Client: Which surface does my nanobody cover on its target, a nucleotidyltransferase domain-containing protein from a Planctomycetota bacterium?

The target: MNPDPASLEIARSFVRRAASDVRVVEGYLFGSRARGAATEESDFDILLVSPDFEGVKPHKRPVPLFRHWDYSVSGLDLLCFTPEEFSRSRGMLSIVADVLPTAVPLHP

The starting nanobody: DVQLVESGGGLVQPGGSLRLSCAYSGSTYNIDAVDWYRQAPGKERELVAGIYNWNDGDADSTNYADSVKGRFTISRDSAKNTVYLQMNSLKPEDTAVYYCNALEGEGWVHNQYWGQGTQVTVSS

This is the structural model for those sequences.
Amino acid sequence: MNPDPASLEIARSFVRRAASDVRVVEGYLFGSRARGAATEESDFDILLVSPDFEGVKPHKRPVPLFRHWDYSVSGLDLLCFTPEEFSRSRGMLSIVADVLPTAVPLHP
Amino acid sequence: DVQLVESGGGLVQPGGSLRLSCAYSGSTYNIDAVDWYRQAPGKERELVAGIYNWNDGDADSTNYADSVKGRFTISRDSAKNTVYLQMNSLKPEDTAVYYCNALEGEGWVHNQYWGQGTQVTVSS
Repeated sequence: MNPDPASLEIARSFVRRAASDVRVVEGYLFGSRARGAATEESDFDILLVSPDFEGVKPHKRPVPLFRHWDYSVSGLDLLCFTPEEFSRSRGMLSIVADVLPTAVPLHP
Repeated sequence: DVQLVESGGGLVQPGGSLRLSCAYSGSTYNIDAVDWYRQAPGKERELVAGIYNWNDGDADSTNYADSVKGRFTISRDSAKNTVYLQMNSLKPEDTAVYYCNALEGEGWVHNQYWGQGTQVTVSS
């Protein structure tokens, strides 16, 4: 399944702006937009991996990054992992393991 | 769900001042950030100022758009669940609908909420 080009460009643009604040080592678009099953009203689901999240509680990690999102488009769900957490989550039953097979890589 | 009510907008002459309030209620978790955005007719919504706490134990951090630095001040009164935007030295360019946005979070869950906006008009 392939996302539409506009969804992919919006997500990539967000990741580029977020990379100005944190070292983004991996990024993924997931959910309905990654599967090509989205409507214009669907949220974006984005996962970021950065060593700069170390020592920051999970719910606080996206706080400075949401300011890069264009809310005229739609909503954003943002998951922020350290590399260690991401690696562990892939090797077990987790949301990462569930979504990653259909996720689309986003390169900074 | 979190409810946000903006107030304090109105008509003011250039050089004047207004204080906007964003009162929030109904949160299940802590409110990690409150941001003010504005949208002028025919323009995209833009960030004006934000107040947030990134690490527990730190004081709140603030951020401002370049166009308002030195004129606008954001502050939070957590006892009243209210964030303020003090707007001084207002210019016609500041005319817009001002919206507050709140970020609520716990664990891996994040929710964002928007108010309905309050009009600020700076007439020359």

Consultant: Mainly a helical stretch from target P58 to R67, mixing basic and hydrophobic side chains, plus nearby loops and a strand. Numbering is sequential along each chain, with no antibody scheme. All structures and binding changes here are computed, not measured. Each step is compared with the baseline, the best design so far.

Client: With Y52A in CDR2, would the complex be more or less stable?

Consultant: Less stable, by prediction. The tyrosine rests against target V63 and R67. Alanine yields no reliable pose, probably because a methyl cannot fill the ring's space.

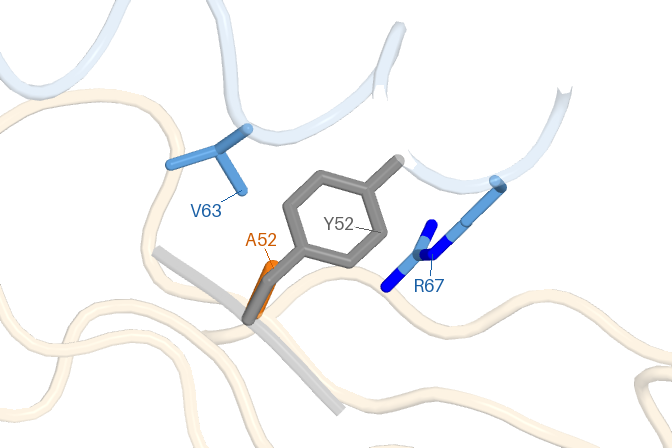
Y52A near target V63 and R67, with the old side chain gray, the new one orange and target residues blue. The close-ups each come from a single predicted structure, whose polar contacts are dashed; only those that persist from model to model count as bonds in the text.

Client: Will W108Y in CDR3 let the binder engage more strongly?

Consultant: Yes, more strongly in the model, so it joins the baseline. Both rings lie against target P58 and F81. The smaller, hydroxyl-bearing ring may fit better, though these contacts don't explain the gain.

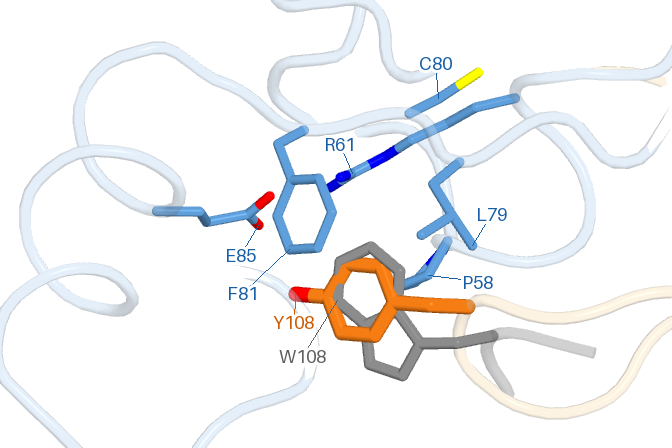
W108Y near target P58, F81 and E85.

Client: Does G50K/G105P do anything to binding?

Consultant: Yes, it greatly weakens predicted binding. Binder G50 grazes target R67, and G105 grazes target H59; the variant has no dependable pose. Lysine might repel the arginine, or proline distort CDR3, but their effects can't be separated.

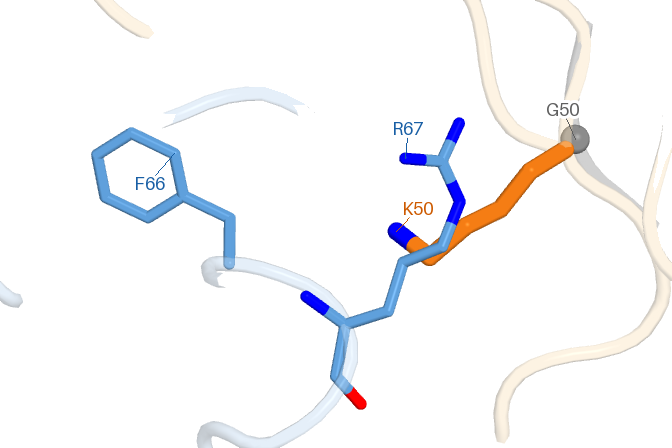
G50K near target F66 and R67, laid onto the earlier design's pose.

Client: Would L103Q/Y108H make the complex more or less stable?

Consultant: Far less stable, as modelled. Binder L103 sits against target V63 and F66, and Y108 against target P58 and F81. No convincing pose emerges. Both replacements add polarity at hydrophobic contacts, so either could be responsible.

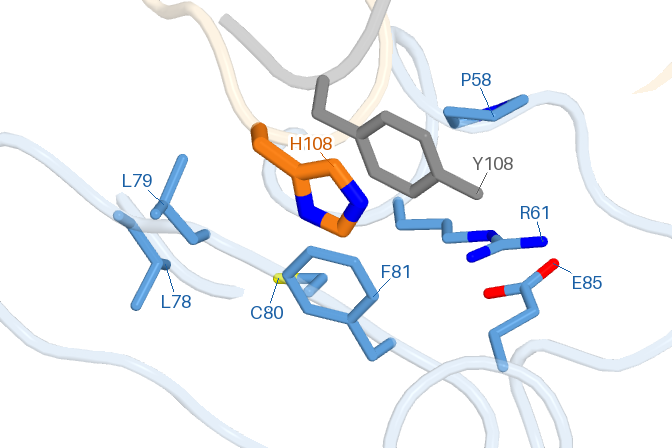
Y108H near target P58 and F81, laid onto the earlier design's pose.

Client: Will D32N in CDR1 tighten the grip?

Consultant: No, it is predicted to loosen it. The aspartate hydrogen-bonds to target H59 and touches V63, while asparagine leaves the pose uncertain. Their shapes are similar, so negative charge near target K60 probably matters.

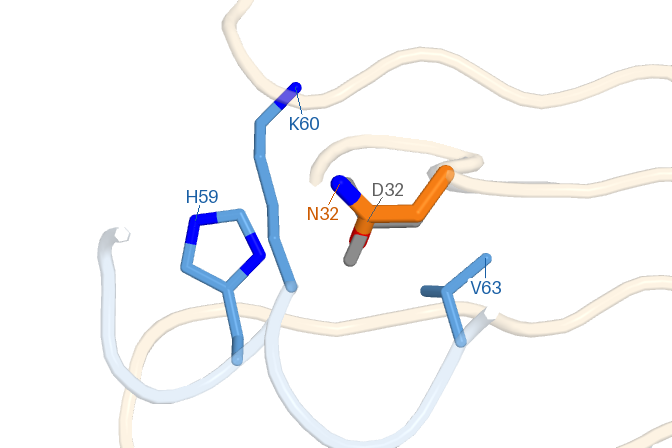
D32N near target H59, K60 and V63, laid onto the earlier design's pose.

Client: Does V109R affect binding?

Consultant: Not really, it's predicted to be neutral, and the baseline stands. This CDR3 valine has no stable contact, whereas arginine forms a salt bridge with target D77. That may be offset by binder N53 losing a hydrogen bond to target K60, and binder L103 and Q112 losing packing.

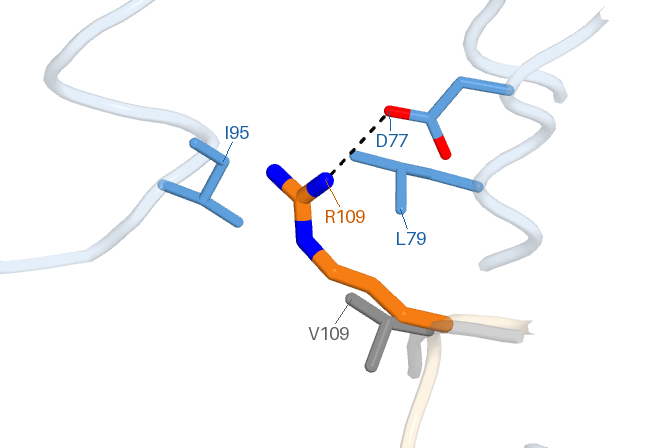
V109R near target D77, L79 and I95.

Client: With D56N, is the complex more or less stable?

Consultant: Less stable, the prediction says. This CDR2 aspartate forms salt bridges with target K57 and K60. Asparagine gives no trustworthy pose, suggesting that the lysines need an acidic partner.

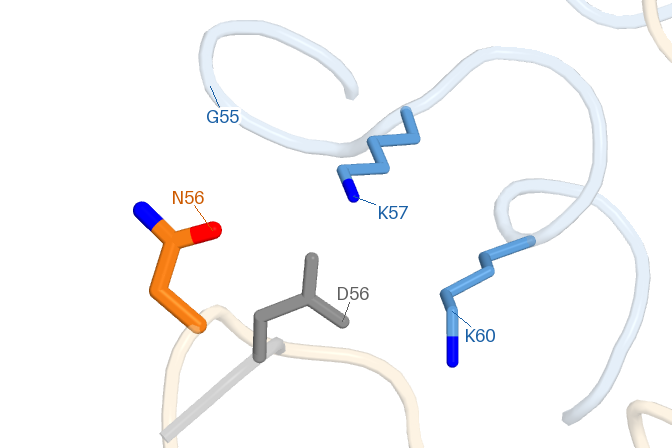
D56N near target K57 and K60.

Client: Will N55R/H110T make the binder engage more strongly?

Consultant: Yes, by prediction, and both enter the baseline. Binder N55 only brushes target G55 and V56; arginine lies against V56 and hydrogen-bonds to the target backbone at D52 and E54. In CDR3, threonine keeps the histidine's contact with target F66, but trades target D77 packing and an L78 backbone bond for one to the H59 backbone. Neither replacement can take sole credit.

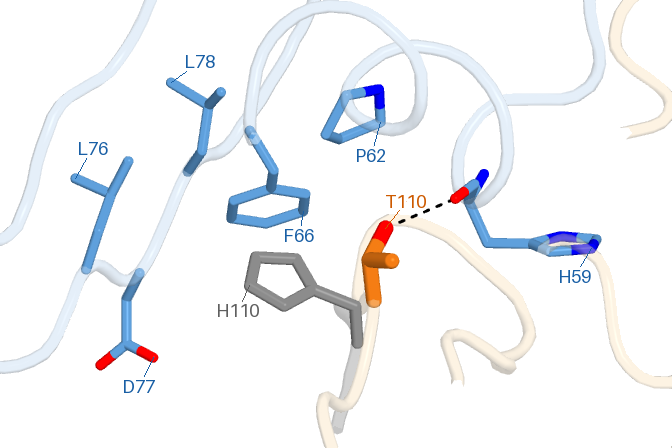
H110T near target H59, F66, D77 and L78.

Client: Does N53E change binding at all?

Consultant: Not really in the model, so asparagine stays. Its hydrogen bond to target K60 gives way to one through the binder's backbone. No salt bridge appears, which may be why the charge adds nothing.

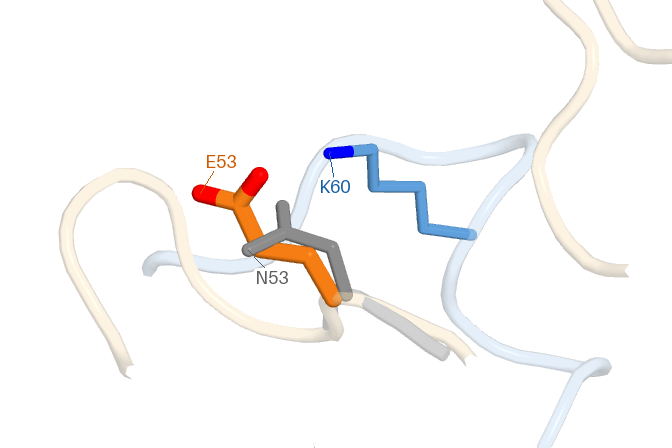
N53E beside target K60.

Client: Would I51T leave the complex more or less stable?

Consultant: More stable, as computed, and it is carried forward. The isoleucine has no persistent target contact, and threonine merely skims target R67. The effect looks indirect: binder N30 and D32 settle against target H59, and binder N53 gains a backbone bond to target K60, although binder D32 and D56 lose some packing against the lysines.

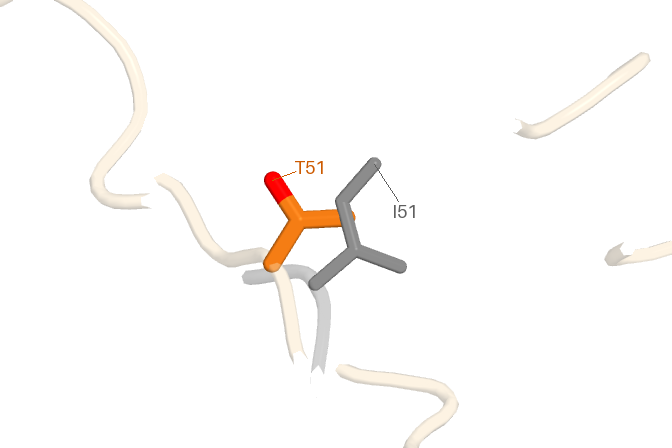
I51T, with no target residue close enough to be drawn.

Client: Will D32L/T110F strengthen the hold?

Consultant: No, the predicted hold is far weaker. Binder D32 hydrogen-bonds to target H59, while T110 bonds to its backbone and touches target F66. The variant has no credible pose. Both side chains lose their hydrogen-bonding ability and phenylalanine may crowd the site, but neither is isolated.

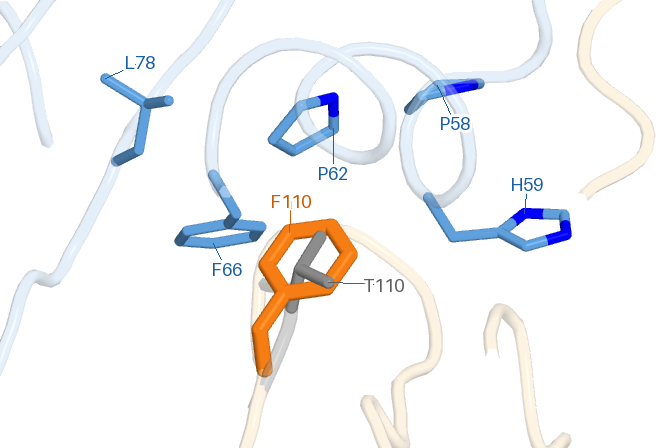
T110F near target H59, P62 and F66.

Client: Does Y52A do anything on this baseline?

Consultant: Yes, it sharply weakens modelled binding. Tyrosine covers target V63, P64 and R67; alanine scarcely reaches V63 and R67. Binder W54 also loses target F53 and R61, so the ring may support its neighbour. A salt bridge gained between binder D32 and target K60 doesn't compensate.

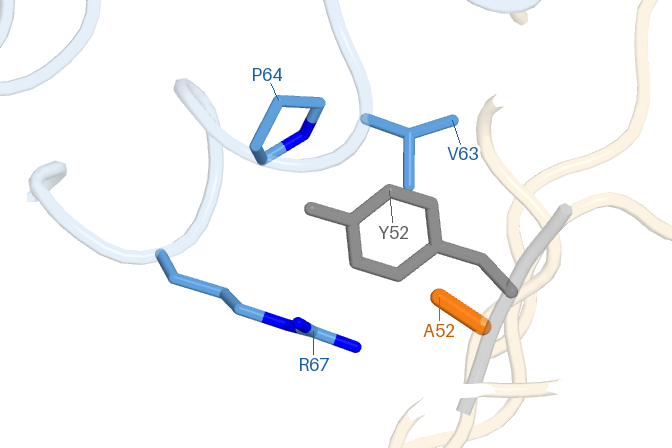
Y52A near target V63, P64 and R67.

Client: With T110N, is the complex more or less stable?

Consultant: Much less stable, by prediction. Asparagine still meets target F66, but hydrogen-bonds to target Y71 instead of the H59 backbone. Threonine's compact, branched side chain may hold CDR3 in a better position.

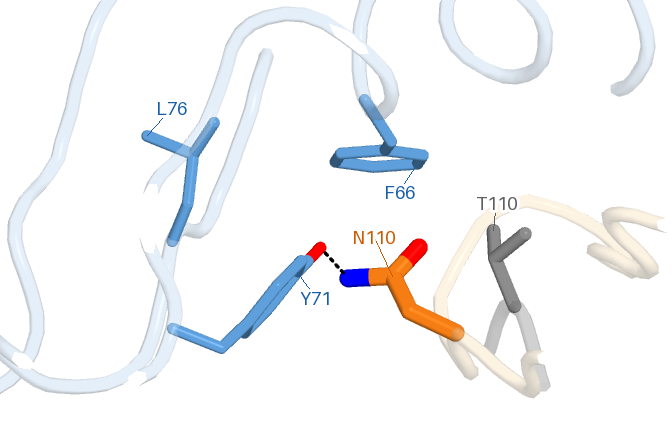
T110N near target F66, Y71 and L76, with the old binder laid onto the new pose.

Client: Will N30S in CDR1 give stronger engagement?

Consultant: No, about the same is expected, and it isn't kept. Asparagine leans on target H59, which serine hardly reaches. Binder D32 stops packing there too, so this packing seems dispensable.

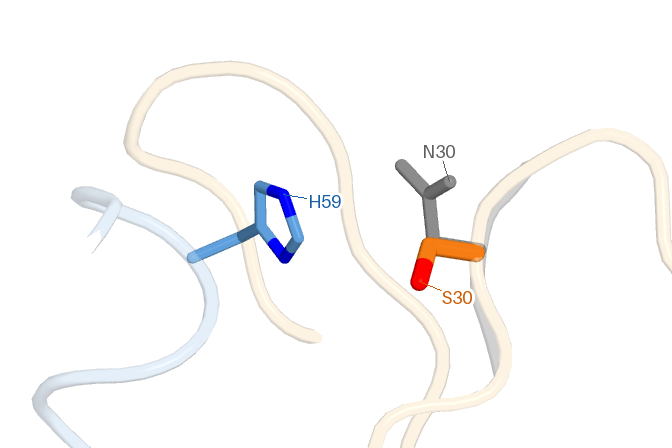
N30S beside target H59.

Client: Does Y108W alter binding?

Consultant: Yes, it weakens it in the model. Both rings contact target P58 and F81, but on this baseline tyrosine also hydrogen-bonds to target E85, which tryptophan only presses against. That suggests the hydroxyl is tyrosine's advantage.

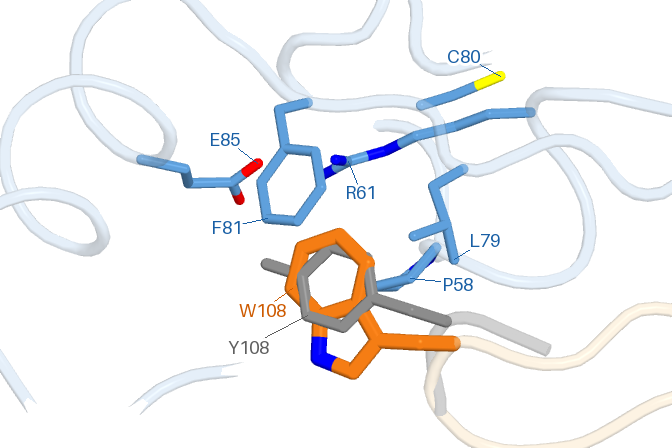
Y108W near target P58, F81 and E85.

Client: Would A33G/V109R make the complex more or less stable?

Consultant: Less stable, as predicted. Binder position 33 just grazes target V63 either way, while arginine swaps valine's glancing contact with target H59 for the D77 salt bridge. Contacts don't explain the loss. Glycine may loosen CDR1, but V109R alone was neutral only on an earlier baseline, so blame is uncertain.

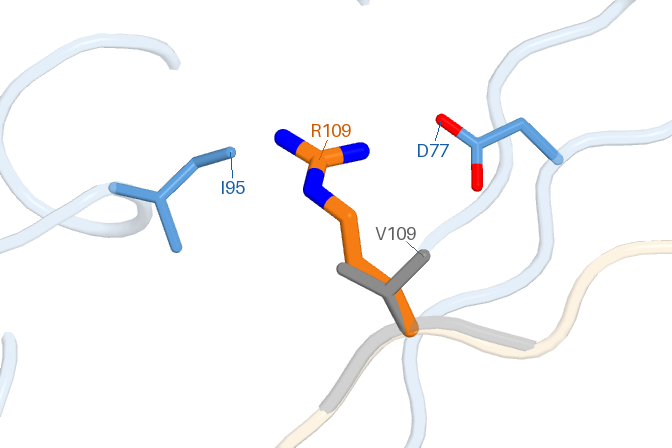
V109R near target D77 and I95.

Client: Will N53D/E106Y let the binder engage more strongly?

Consultant: No, less strongly in the model. Aspartate keeps the backbone bond to target K60 and turns the side-chain bond into a salt bridge. Binder position 106 remains at the fringe of target H59, and binder D32 loses packing there. The cause is unclear, but an added salt bridge again brings no net gain.

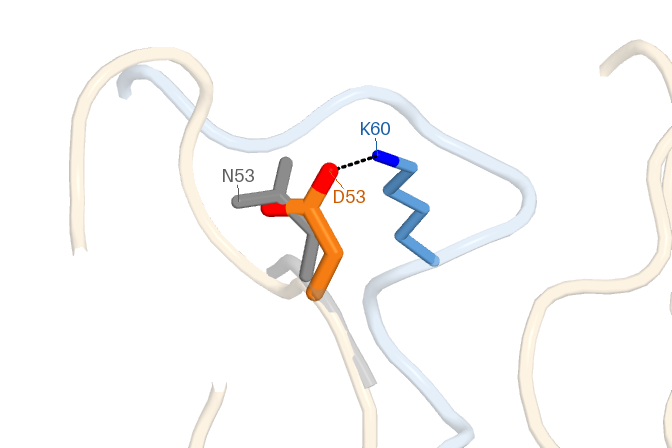
N53D beside target K60.

Client: Does N30T do anything to binding?

Consultant: Not really, it's computed as neutral, so the baseline stays. Threonine rests on target H59 as asparagine does, consistent with a tolerant position.

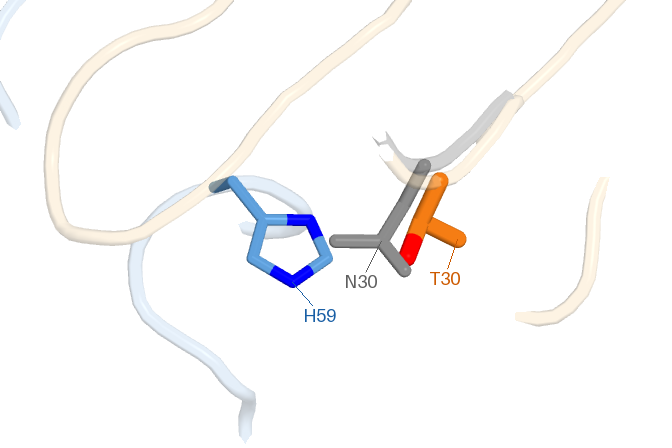
N30T beside target H59.

Client: Which design is best overall?

Consultant: The one carrying I51T/N55R/W108Y/H110T. Its predicted binding is far better than the start's, with a confidently modelled interface.

Its sequence: DVQLVESGGGLVQPGGSLRLSCAYSGSTYNIDAVDWYRQAPGKERELVAGTYNWRDGDADSTNYADSVKGRFTISRDSAKNTVYLQMNSLKPEDTAVYYCNALEGEGYVTNQYWGQGTQVTVSS

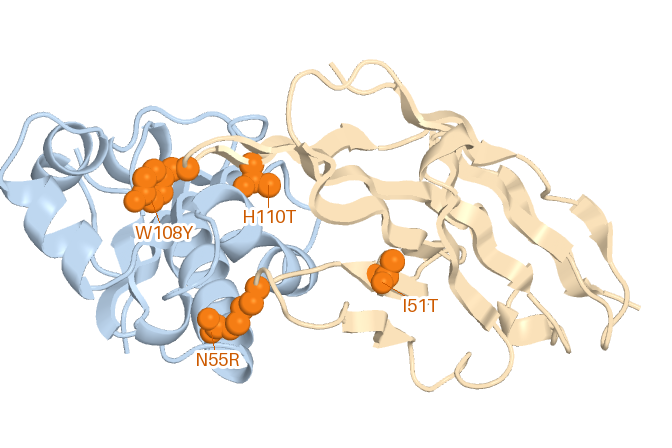
The whole final complex, with the target pale blue, the binder pale orange and side chains that differ from the start as orange spheres.

Client: So what does this target want from a binder?

Consultant: The predictions favor aromatic and aliphatic cover for its hydrophobic patches: binder Y52 over target V63, P64 and R67, W54 alongside, and L103 on target V63 and F66. At binder 108 they favor tyrosine, which covers target P58 and F81 and can hydrogen-bond to E85.

They also favor aspartates at binder 32, by target H59, and at 56, between target K57 and K60. Threonine suits binder 110, linking the target's H59 backbone and F66, and helps at 51, apparently indirectly. Binder R55 reaches the target backbone at D52 and E54, though its benefit appears only together with T110. Binder 30 accepts several small polar side chains.

Avoid shrinking binder Y52 to alanine, neutralizing those aspartates or putting asparagine at 110, and be wary of the paired replacements that leave no reliable pose. Extra salt bridges from binder 53 or 109 bring no predicted gain in the variants tried.